Substitutions in a nanobody directed at a bacterial CBS-domain protein

The starting design is a nanobody (VHH) that lays its CDR3 and neighbouring framework against a bacterial signal transduction protein with CBS domains.

Target sequence: MFKSVLIKDYMATNLTTFTPGLEISQAIKYLNTHKISGAPVVDERGTLVGMLSEKDCLQVALQSTYYEDWVGGVVSEYMTEELETVPDTASIVDVAEKFLKSSFKRYPVLDEDGELVGQISRSDVLRALDELW

Starting design: DVQLVESGGGLVQAGGSLRLSCAASGFIDDTLMEYWGRQAPGKGREWVSDISVSDGSIYYASSVKGRFTISRDNAKNTLYLQMNNLKPEDTALYYCVKLIRTKRNALSEVWGQGTQVTVSS

The two are predicted to dock like this:
Amino acid sequence: MFKSVLIKDYMATNLTTFTPGLEISQAIKYLNTHKISGAPVVDERGTLVGMLSEKDCLQVALQSTYYEDWVGGVVSEYMTEELETVPDTASIVDVAEKFLKSSFKRYPVLDEDGELVGQISRSDVLRALDELW
Amino acid sequence: DVQLVESGGGLVQAGGSLRLSCAASGFIDDTLMEYWGRQAPGKGREWVSDISVSDGSIYYASSVKGRFTISRDNAKNTLYLQMNNLKPEDTALYYCVKLIRTKRNALSEVWGQGTQVTVSS
């Protein structure tokens, strides 16, 4: 039963993404304003090149506090480049198990053509499991 | 391609004033925020001021607060920076930036080439 429930039914779609050259301060402001825990980073060709998370943003904020500098720079300087993705055909259970084995709070979701089609978070998975009980 | 074109820079004595303008050469899709930044010789870039297109919220860097005023003319689609009581440390290349949402729903920035402001002591 649970293995037949796909993440594409629970993932966030219609994503806002960042570009690598976006100023980091604007990315942080956007995440805070919209209460988003992270966003994928895509290049000018639409290729997924990284993720910017709340953890990445906290490290940026701490650097500015410790050094009394507003942190300059762009998203690509602070993003996580070690990407783990999941296919849109993955089950909720498969992705839940993946979350248990990692420290990631979210995964980009790719279709069979490798295009970014969504993002699945731990919260999305918990919501799906709650609805199945 | 859309370009941002700054104007209004120049040489001014300390205590003087300048007004910078930034106009777009074409249509820009969904603009979210507009900024003025500056870069002094041999230094990193610094954010000077910004304005939100949606609600008009304004920010100033502490170094320019009370002396600089950001504004825009919606009819002319032009961004301004009024700079009063200029100091030698305000000497820099000033550039405008627009934060946009692309058709692919990605956040990106469009940059101007900049206009030089030089403040003599």
């Amino acid at each position: 039963m649970f293995k037949s429930v796909l993440i594409k039914d629970y993932m966030a779609t219609n994503l806002t993404t960042f570009t690598p050259g976006l100023e980091i301060s604007q990315a942080i402001k956007y995440l805070n304003t919209h209460k988003i825990s992270g966003a994928p980073v895509v290049d000018e060709r639409g290729t997924l090149v990284g993720m910017l998370s709340e953890k990445d943003c906290l490290q940026v904020a701490l650097q500015s506090t410790y050094y009394e500098d507003w942190v300059g720079g762009v998203v690509s300087e602070y993003m996580t480049e070690e990407l783990e993705t999941v296919p849109d055909t993955a089950s909720i259970v498969d992705v839940a198990e993946k979350f248990l084995k990692s420290s990631f709070k979210r995964y980009p979701v790719l279709d069979e053509d490798g295009e970014l089609v969504g993002q699945i978070s731990r919260s999305d998975v918990l919501r799906a499991l709650d609805e199945l009980w | 391609d859309v370009q941002l074109v700054e104007s209004g820079g120049g040489l001014v004595q300390a205590g003087g004033s300048l007004r910078l303008s930034c106009a777009a050469s074409g249509f820009i899709d969904d603009t979210l925020m507009e900024y003025w930044g500056r870069q002094a010789p041999g230094k990193g870039r610094e954010w000077v001021s910004d304005i939100s297109v949606s609600d008009g919220s304004i920010y100033y860097a502490s170094s320019v607060k009370g002396r600089f005023t950001i504004s825009r003319d919606n009819a002319k689609n032009t961004l301004y920076l009024q700079m009063n009581n200029l100091k030698p440390e305000d000497t820099a290349l000033y550039y405008c930036v627009k934060l946009i949402r692309t058709k692919r729903n990605a956040l990106s920035e469009v940059w101007g080439q900049g206009t030089q402001v030089t403040v003599s002591s």

All structures and binding outcomes here are predictions, without experimental support. Numbering is sequential along each chain, not by antibody convention, and residues belong to the binder unless assigned to the target.

In CDR3, Leu107 pairs its backbone with target Thr17 and Thr19 and rests against target Thr16, Phe18 and Tyr30, while Arg101, Asn105 and Glu109 add hydrogen bonds. Tyr35 and Trp47 meet target Gln26, and Arg45 and Asp50 form salt bridges with target Glu23 and Lys29, respectively. Each variant is compared with its parent, the best design up to that point.

(1) The Leu99 to Lys variant looks, in prediction, like a worse binder than the parent. Leu99, in CDR3, only grazes target Leu22 and Gln26, yet with lysine no reliable binding pose emerges. A charge may be hard to accommodate beside the target's nonpolar leucine.

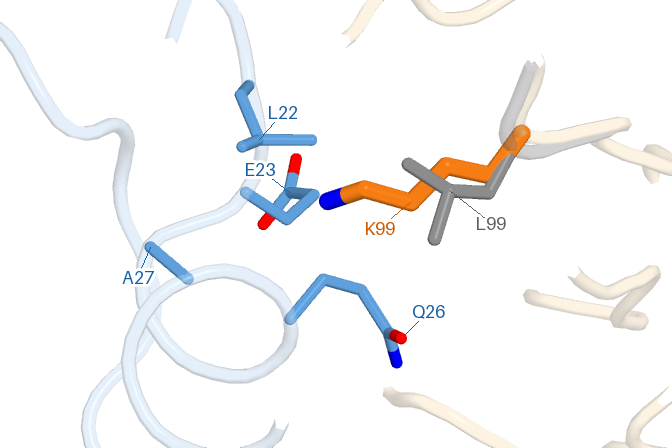
Leu99 to Lys, overlaid on the parent's pose, with the old side chain gray, the new one orange, and target Leu22, Glu23, Gln26 and Ala27 blue. Each close-up shows one of several predicted models, with close polar atoms joined by dashes; the description keeps to bonds found in a majority of the models.

(2) It would seem that Leu107 to Met leaves predicted affinity lower. Leucine lies against target Thr16, Phe18 and Tyr30, whereas the variant cannot be placed with confidence. Methionine is also hydrophobic, so this largely aromatic patch may prefer leucine's branched, less flexible shape.

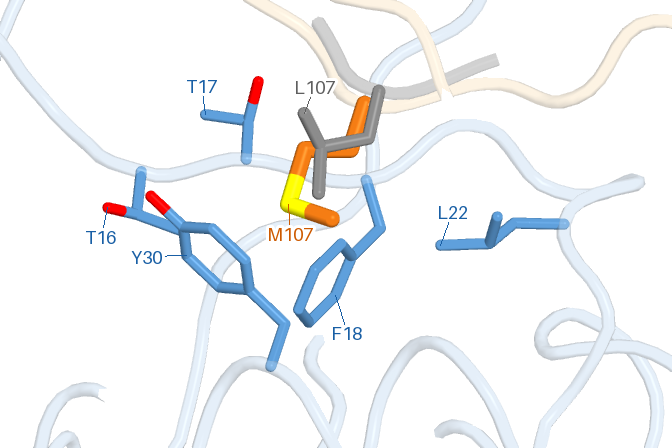
Leu107 to Met, with target Thr16, Phe18 and Tyr30.

(3) One would expect the Glu109 to Asp variant to bind more tightly than the parent. Aspartate keeps the packing against target Leu22 and the hydrogen bond to the backbone of target Glu23, but no longer holds its charge close to that acidic side chain. Reduced repulsion probably explains the gain. Ser108 acquires a hydrogen bond to target Thr19, although some CDR3 contacts with target Thr16 and Thr17 lapse. Asp109 is carried forward.

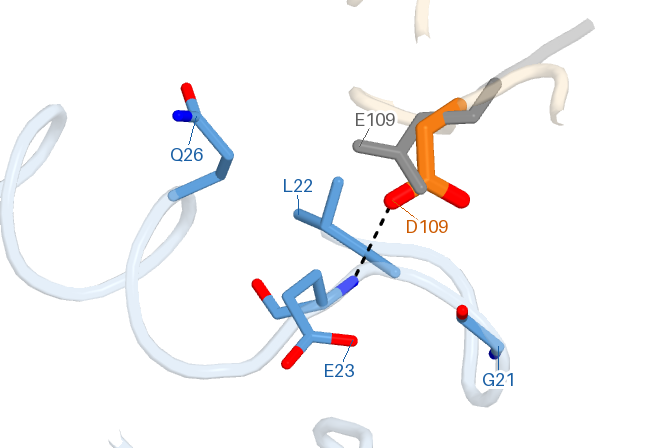
Glu109 to Asp, with target Leu22, Glu23 and Gln26.

(4) As modelled, the Asn105 to Asp variant looks like neither a better nor a worse binder than the parent. Asparagine now just brushes target Asn14, Leu15 and Thr17, and aspartate brushes only the last. A polar group of similar size appears to serve equally well, and Asn105 stays.

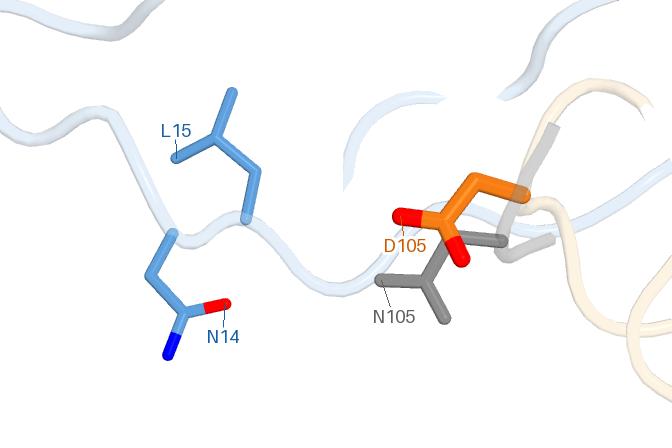
Asn105 to Asp, with target Asn14 and Leu15.

(5) Met33 to His with Leu107 to Arg would seem to leave predicted affinity far lower. Met33, in CDR1, has only glancing contact with target Gln26 and Lys29, while Leu107 covers target Phe18 and Tyr30. The variant has no dependable pose. A charge on that aromatic patch is the likelier cause, although the substitutions are not separated.

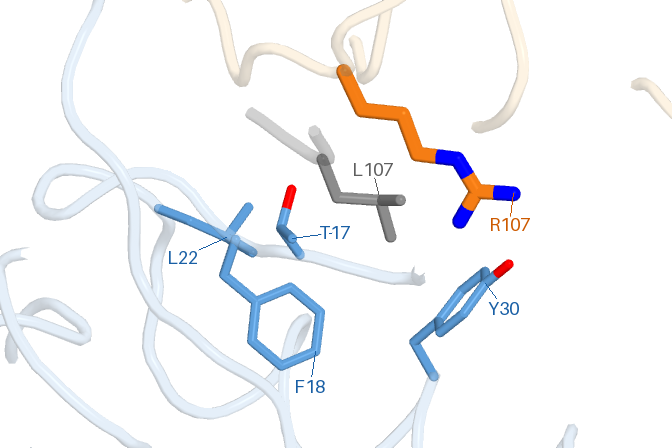
Leu107 to Arg, overlaid on the parent's pose, with target Phe18, Leu22 and Tyr30.

(6) One would expect the variant combining Arg104 to Gly and Asp109 to Glu to bind much more weakly than the parent. Arg104 hydrogen-bonds to the backbone of target Glu44 and Arg45, and the variant yields no convincing complex. Glycine removes that side chain and may loosen CDR3, while glutamate presumably restores the repulsion with target Glu23.

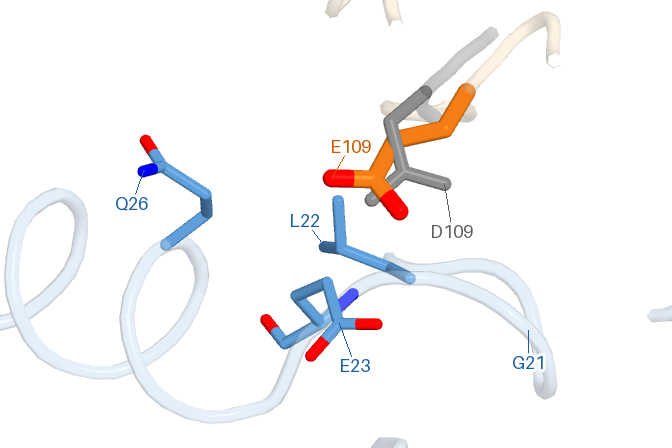
Asp109 to Glu, with target Leu22, Glu23 and Gln26.

(7) The Asn105 to Ile variant is predicted to be a worse binder than the parent. Its placement becomes uncertain, which asparagine's faint contacts with target Asn14, Leu15 and Thr17 do not explain. Since aspartate is tolerated, the loop may prefer a small polar residue to a branched hydrophobic one.

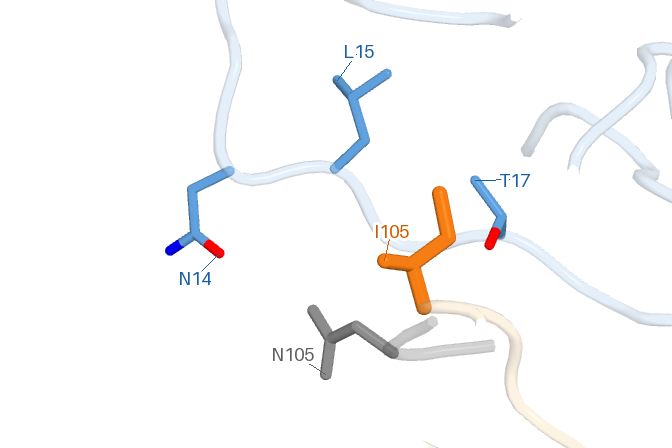
Asn105 to Ile, with target Asn14, Leu15 and Thr17.

(8) It would seem that Ala106 to Thr leaves computed affinity higher. Alanine simply rests on target Thr17, whereas threonine hydrogen-bonds to it and reaches target Phe18 and Val42. Its hydroxyl and methyl groups appear to suit this mixed polar and nonpolar surface. Asn105 regains backbone pairing with target Thr17, while Arg104 gives up contacts with target Glu44 and Arg45. Thr106 is retained.

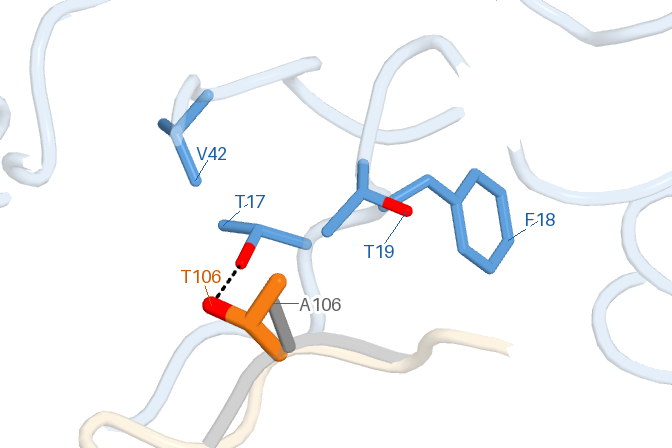
Ala106 to Thr, with target Thr17, Phe18 and Val42.

(9) With Tyr59 to Ala and Leu107 to Lys, one would expect far weaker binding than the parent's. Tyr59, in CDR2, has no persistent target contact, so the lack of a credible pose more plausibly reflects a charge facing target Phe18 and Tyr30. A contribution from Ala59 cannot be excluded.

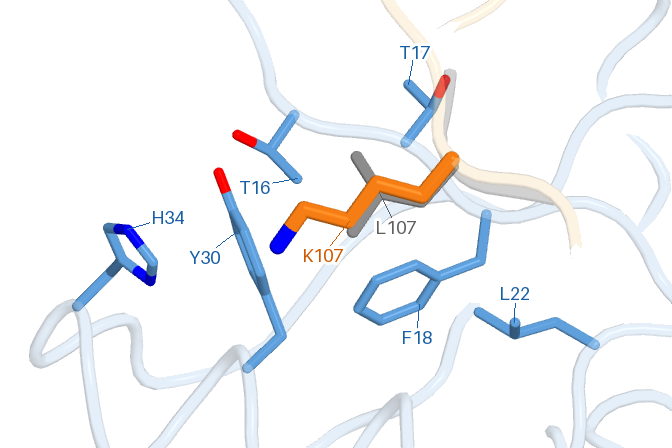
Leu107 to Lys, overlaid on the parent's pose, with target Thr16, Phe18 and Tyr30.

(10) The variant with Asp50 to Ile and Tyr59 to Phe looks, in prediction, like a much worse binder than the parent. It cannot be positioned reliably. Isoleucine cannot replace the salt bridge to target Lys29, which probably matters more than removing the hydroxyl from the unengaged Tyr59, though neither change is tested alone.

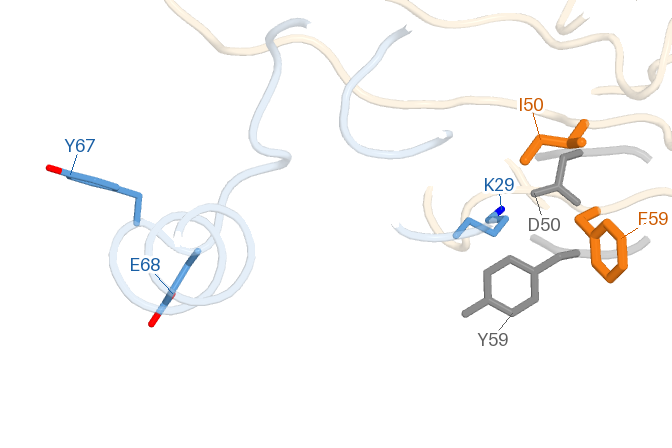
Asp50 to Ile and Tyr59 to Phe, with target Lys29, Tyr67 and Glu68.

(11) Arg104 to His with Thr106 to Tyr would seem to leave modelled affinity far lower. In this parent Arg104 merely skims target Leu15 and Thr17, while Thr106 fits against target Thr17, Phe18 and Val42. No clear pose results, possibly because a tyrosine ring is too large for the threonine's site, although histidine may also contribute.

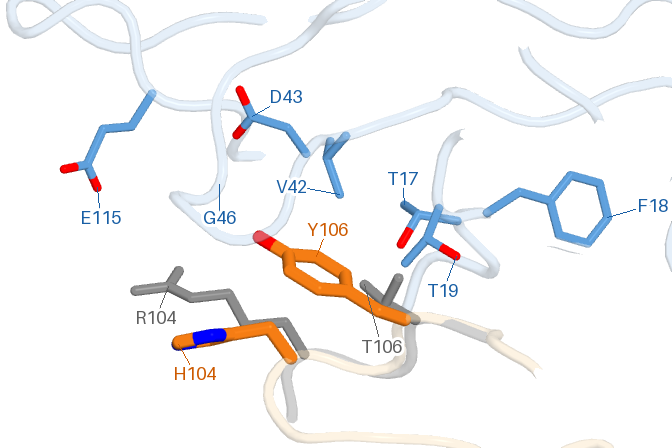
Thr106 to Tyr and Arg104 to His, with target Thr17, Phe18, Val42 and Glu115.

(12) One would expect the variant with Thr31 to Val and Met33 to Tyr to bind more tightly than the parent. Position 31 makes no lasting contact in either form. Where methionine hardly reaches the target, Tyr33 packs against target Tyr30 and hydrogen-bonds to target His34, making it the likelier source of the gain. Leu99 and Leu107 gain packing on target Leu22 and Thr16, respectively, while Arg101 loses its hydrogen bond to target Tyr30. Both substitutions are carried forward.

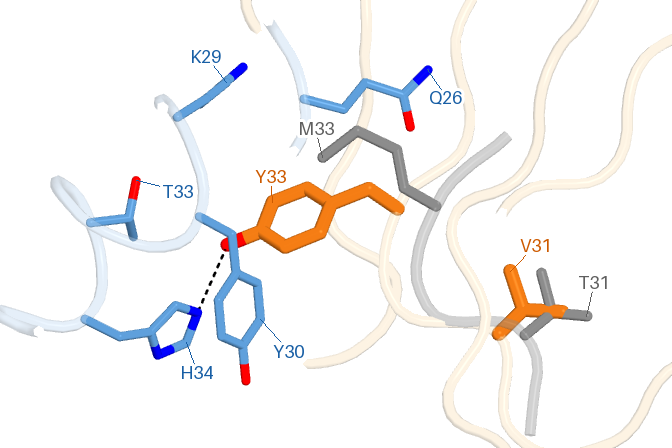
Met33 to Tyr and Thr31 to Val, with target Lys29, Tyr30 and His34.

(13) The variant with Arg104 to His and Leu107 to Ser is predicted to be a far worse binder than the parent. It has no trustworthy pose. Arg104 now forms a salt bridge with target Glu115, which the shorter, mostly neutral histidine is unlikely to keep, and serine is probably too small and polar to cover target Phe18 and Tyr30. Either loss could matter.

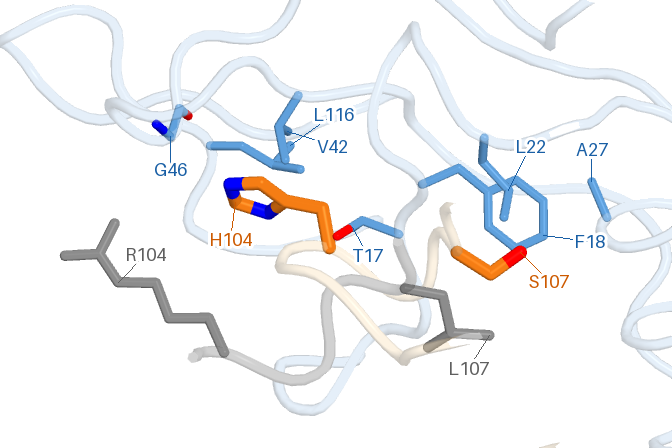
Leu107 to Ser and Arg104 to His, overlaid on the parent's pose, with target Thr17, Phe18, Leu22 and Leu116.

(14) It would seem that Leu32 to Trp with Ser108 to Trp leaves predicted affinity much lower. Leu32 only grazes target Tyr30, whereas Trp32 spreads over target Lys29, Tyr30, Thr33 and His34. However, Tyr33 loses its hold on target Tyr30 and His34, and the Asp50 salt bridge breaks. Trp108 still touches target Thr19 but lacks serine's hydrogen bond. Despite some contacts gained elsewhere, the added bulk appears to displace better-matched interactions.

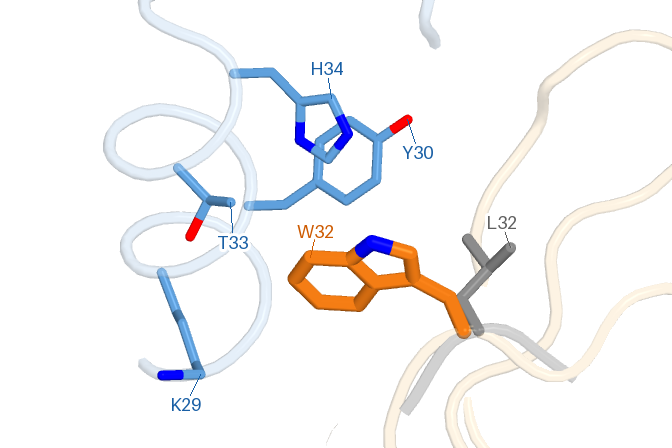
Leu32 to Trp, with target Lys29, Tyr30, Thr33 and His34.

(15) With Tyr35 to Thr and Ser108 to Thr, one would expect tighter binding than the parent's. Position 35 exchanges packing on target Gln26 for packing on target Trp70, while Thr108 keeps serine's contacts with target Thr19. Framework Arg45 gains a salt bridge to target Glu23 and backbone pairing with target Trp70, and Trp47 meets target Ser25. The smaller residue at 35 may let the framework settle closer, although its effect is not isolated. Both substitutions are kept.

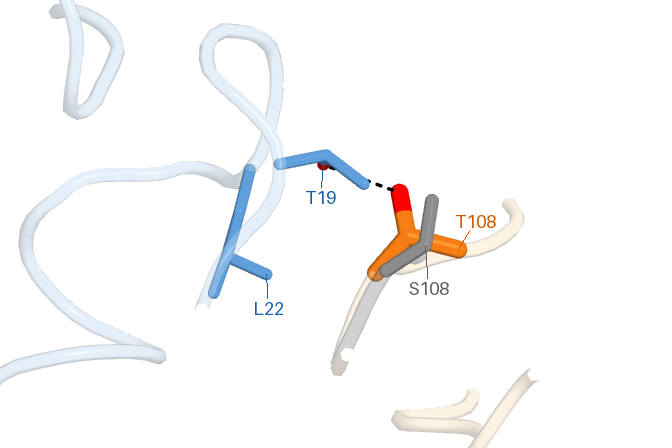
Ser108 to Thr, with target Thr19 and Leu22.

(16) As modelled, the Asp109 to Ser variant looks like a worse binder than the parent. Serine preserves the contacts with target Leu22 and Glu23 and adds a hydrogen bond to target Gln26, so local contacts do not explain the decline. The cost may lie farther away: although other contacts form, Tyr33 loses its hydrogen bond to target His34, and Arg45 loses its salt bridge and backbone pairing.

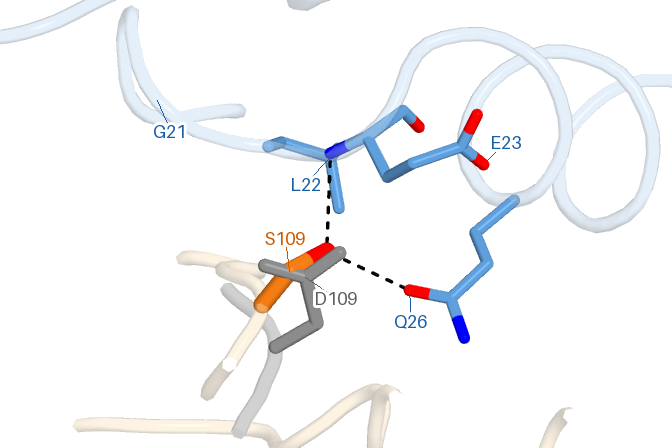
Asp109 to Ser, with target Leu22, Glu23 and Gln26.

The best design is variant 15, which carries Val31, Tyr33, Thr35, Thr106, Thr108 and Asp109. Its interface is confidently modelled, and it is predicted to bind far better than the starting design.

Final design: DVQLVESGGGLVQAGGSLRLSCAASGFIDDVLYETWGRQAPGKGREWVSDISVSDGSIYYASSVKGRFTISRDNAKNTLYLQMNNLKPEDTALYYCVKLIRTKRNTLTDVWGQGTQVTVSS

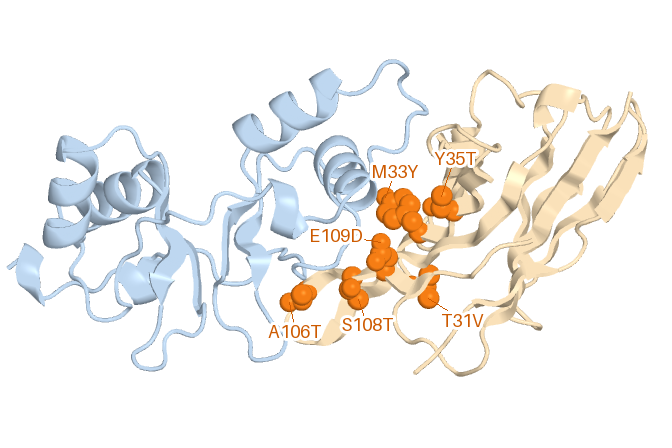
The final complex, with the target pale blue, the binder pale orange and side chains that differ from the start as orange spheres.

For this target, the predictions favor a CDR3 that pairs its backbone with target Thr17 and Thr19 and sets Leu107 against target Phe18 and Tyr30. Around that leucine they favor compact polar residues: asparagine or aspartate at 105, threonine at 106, a small hydroxyl side chain at 108, and aspartate over glutamate or serine at 109. Arg104 supplies a positive charge for target Glu115. Along the target helix, the preferred arrangement has a hydrogen-bonding aromatic at 33 and an acid at 50 facing target Lys29. A small residue at 35 accompanies the packing of framework Arg45, Trp47 and Trp111 around target Trp70.

The predictions disfavor lysine at 99, isoleucine at 105 and every tested replacement of Leu107, though only methionine is tested there alone. On the evidence of paired substitutions, they also argue against large aromatics at 32, 106 and 108, and against removing the charges at 50 and 104.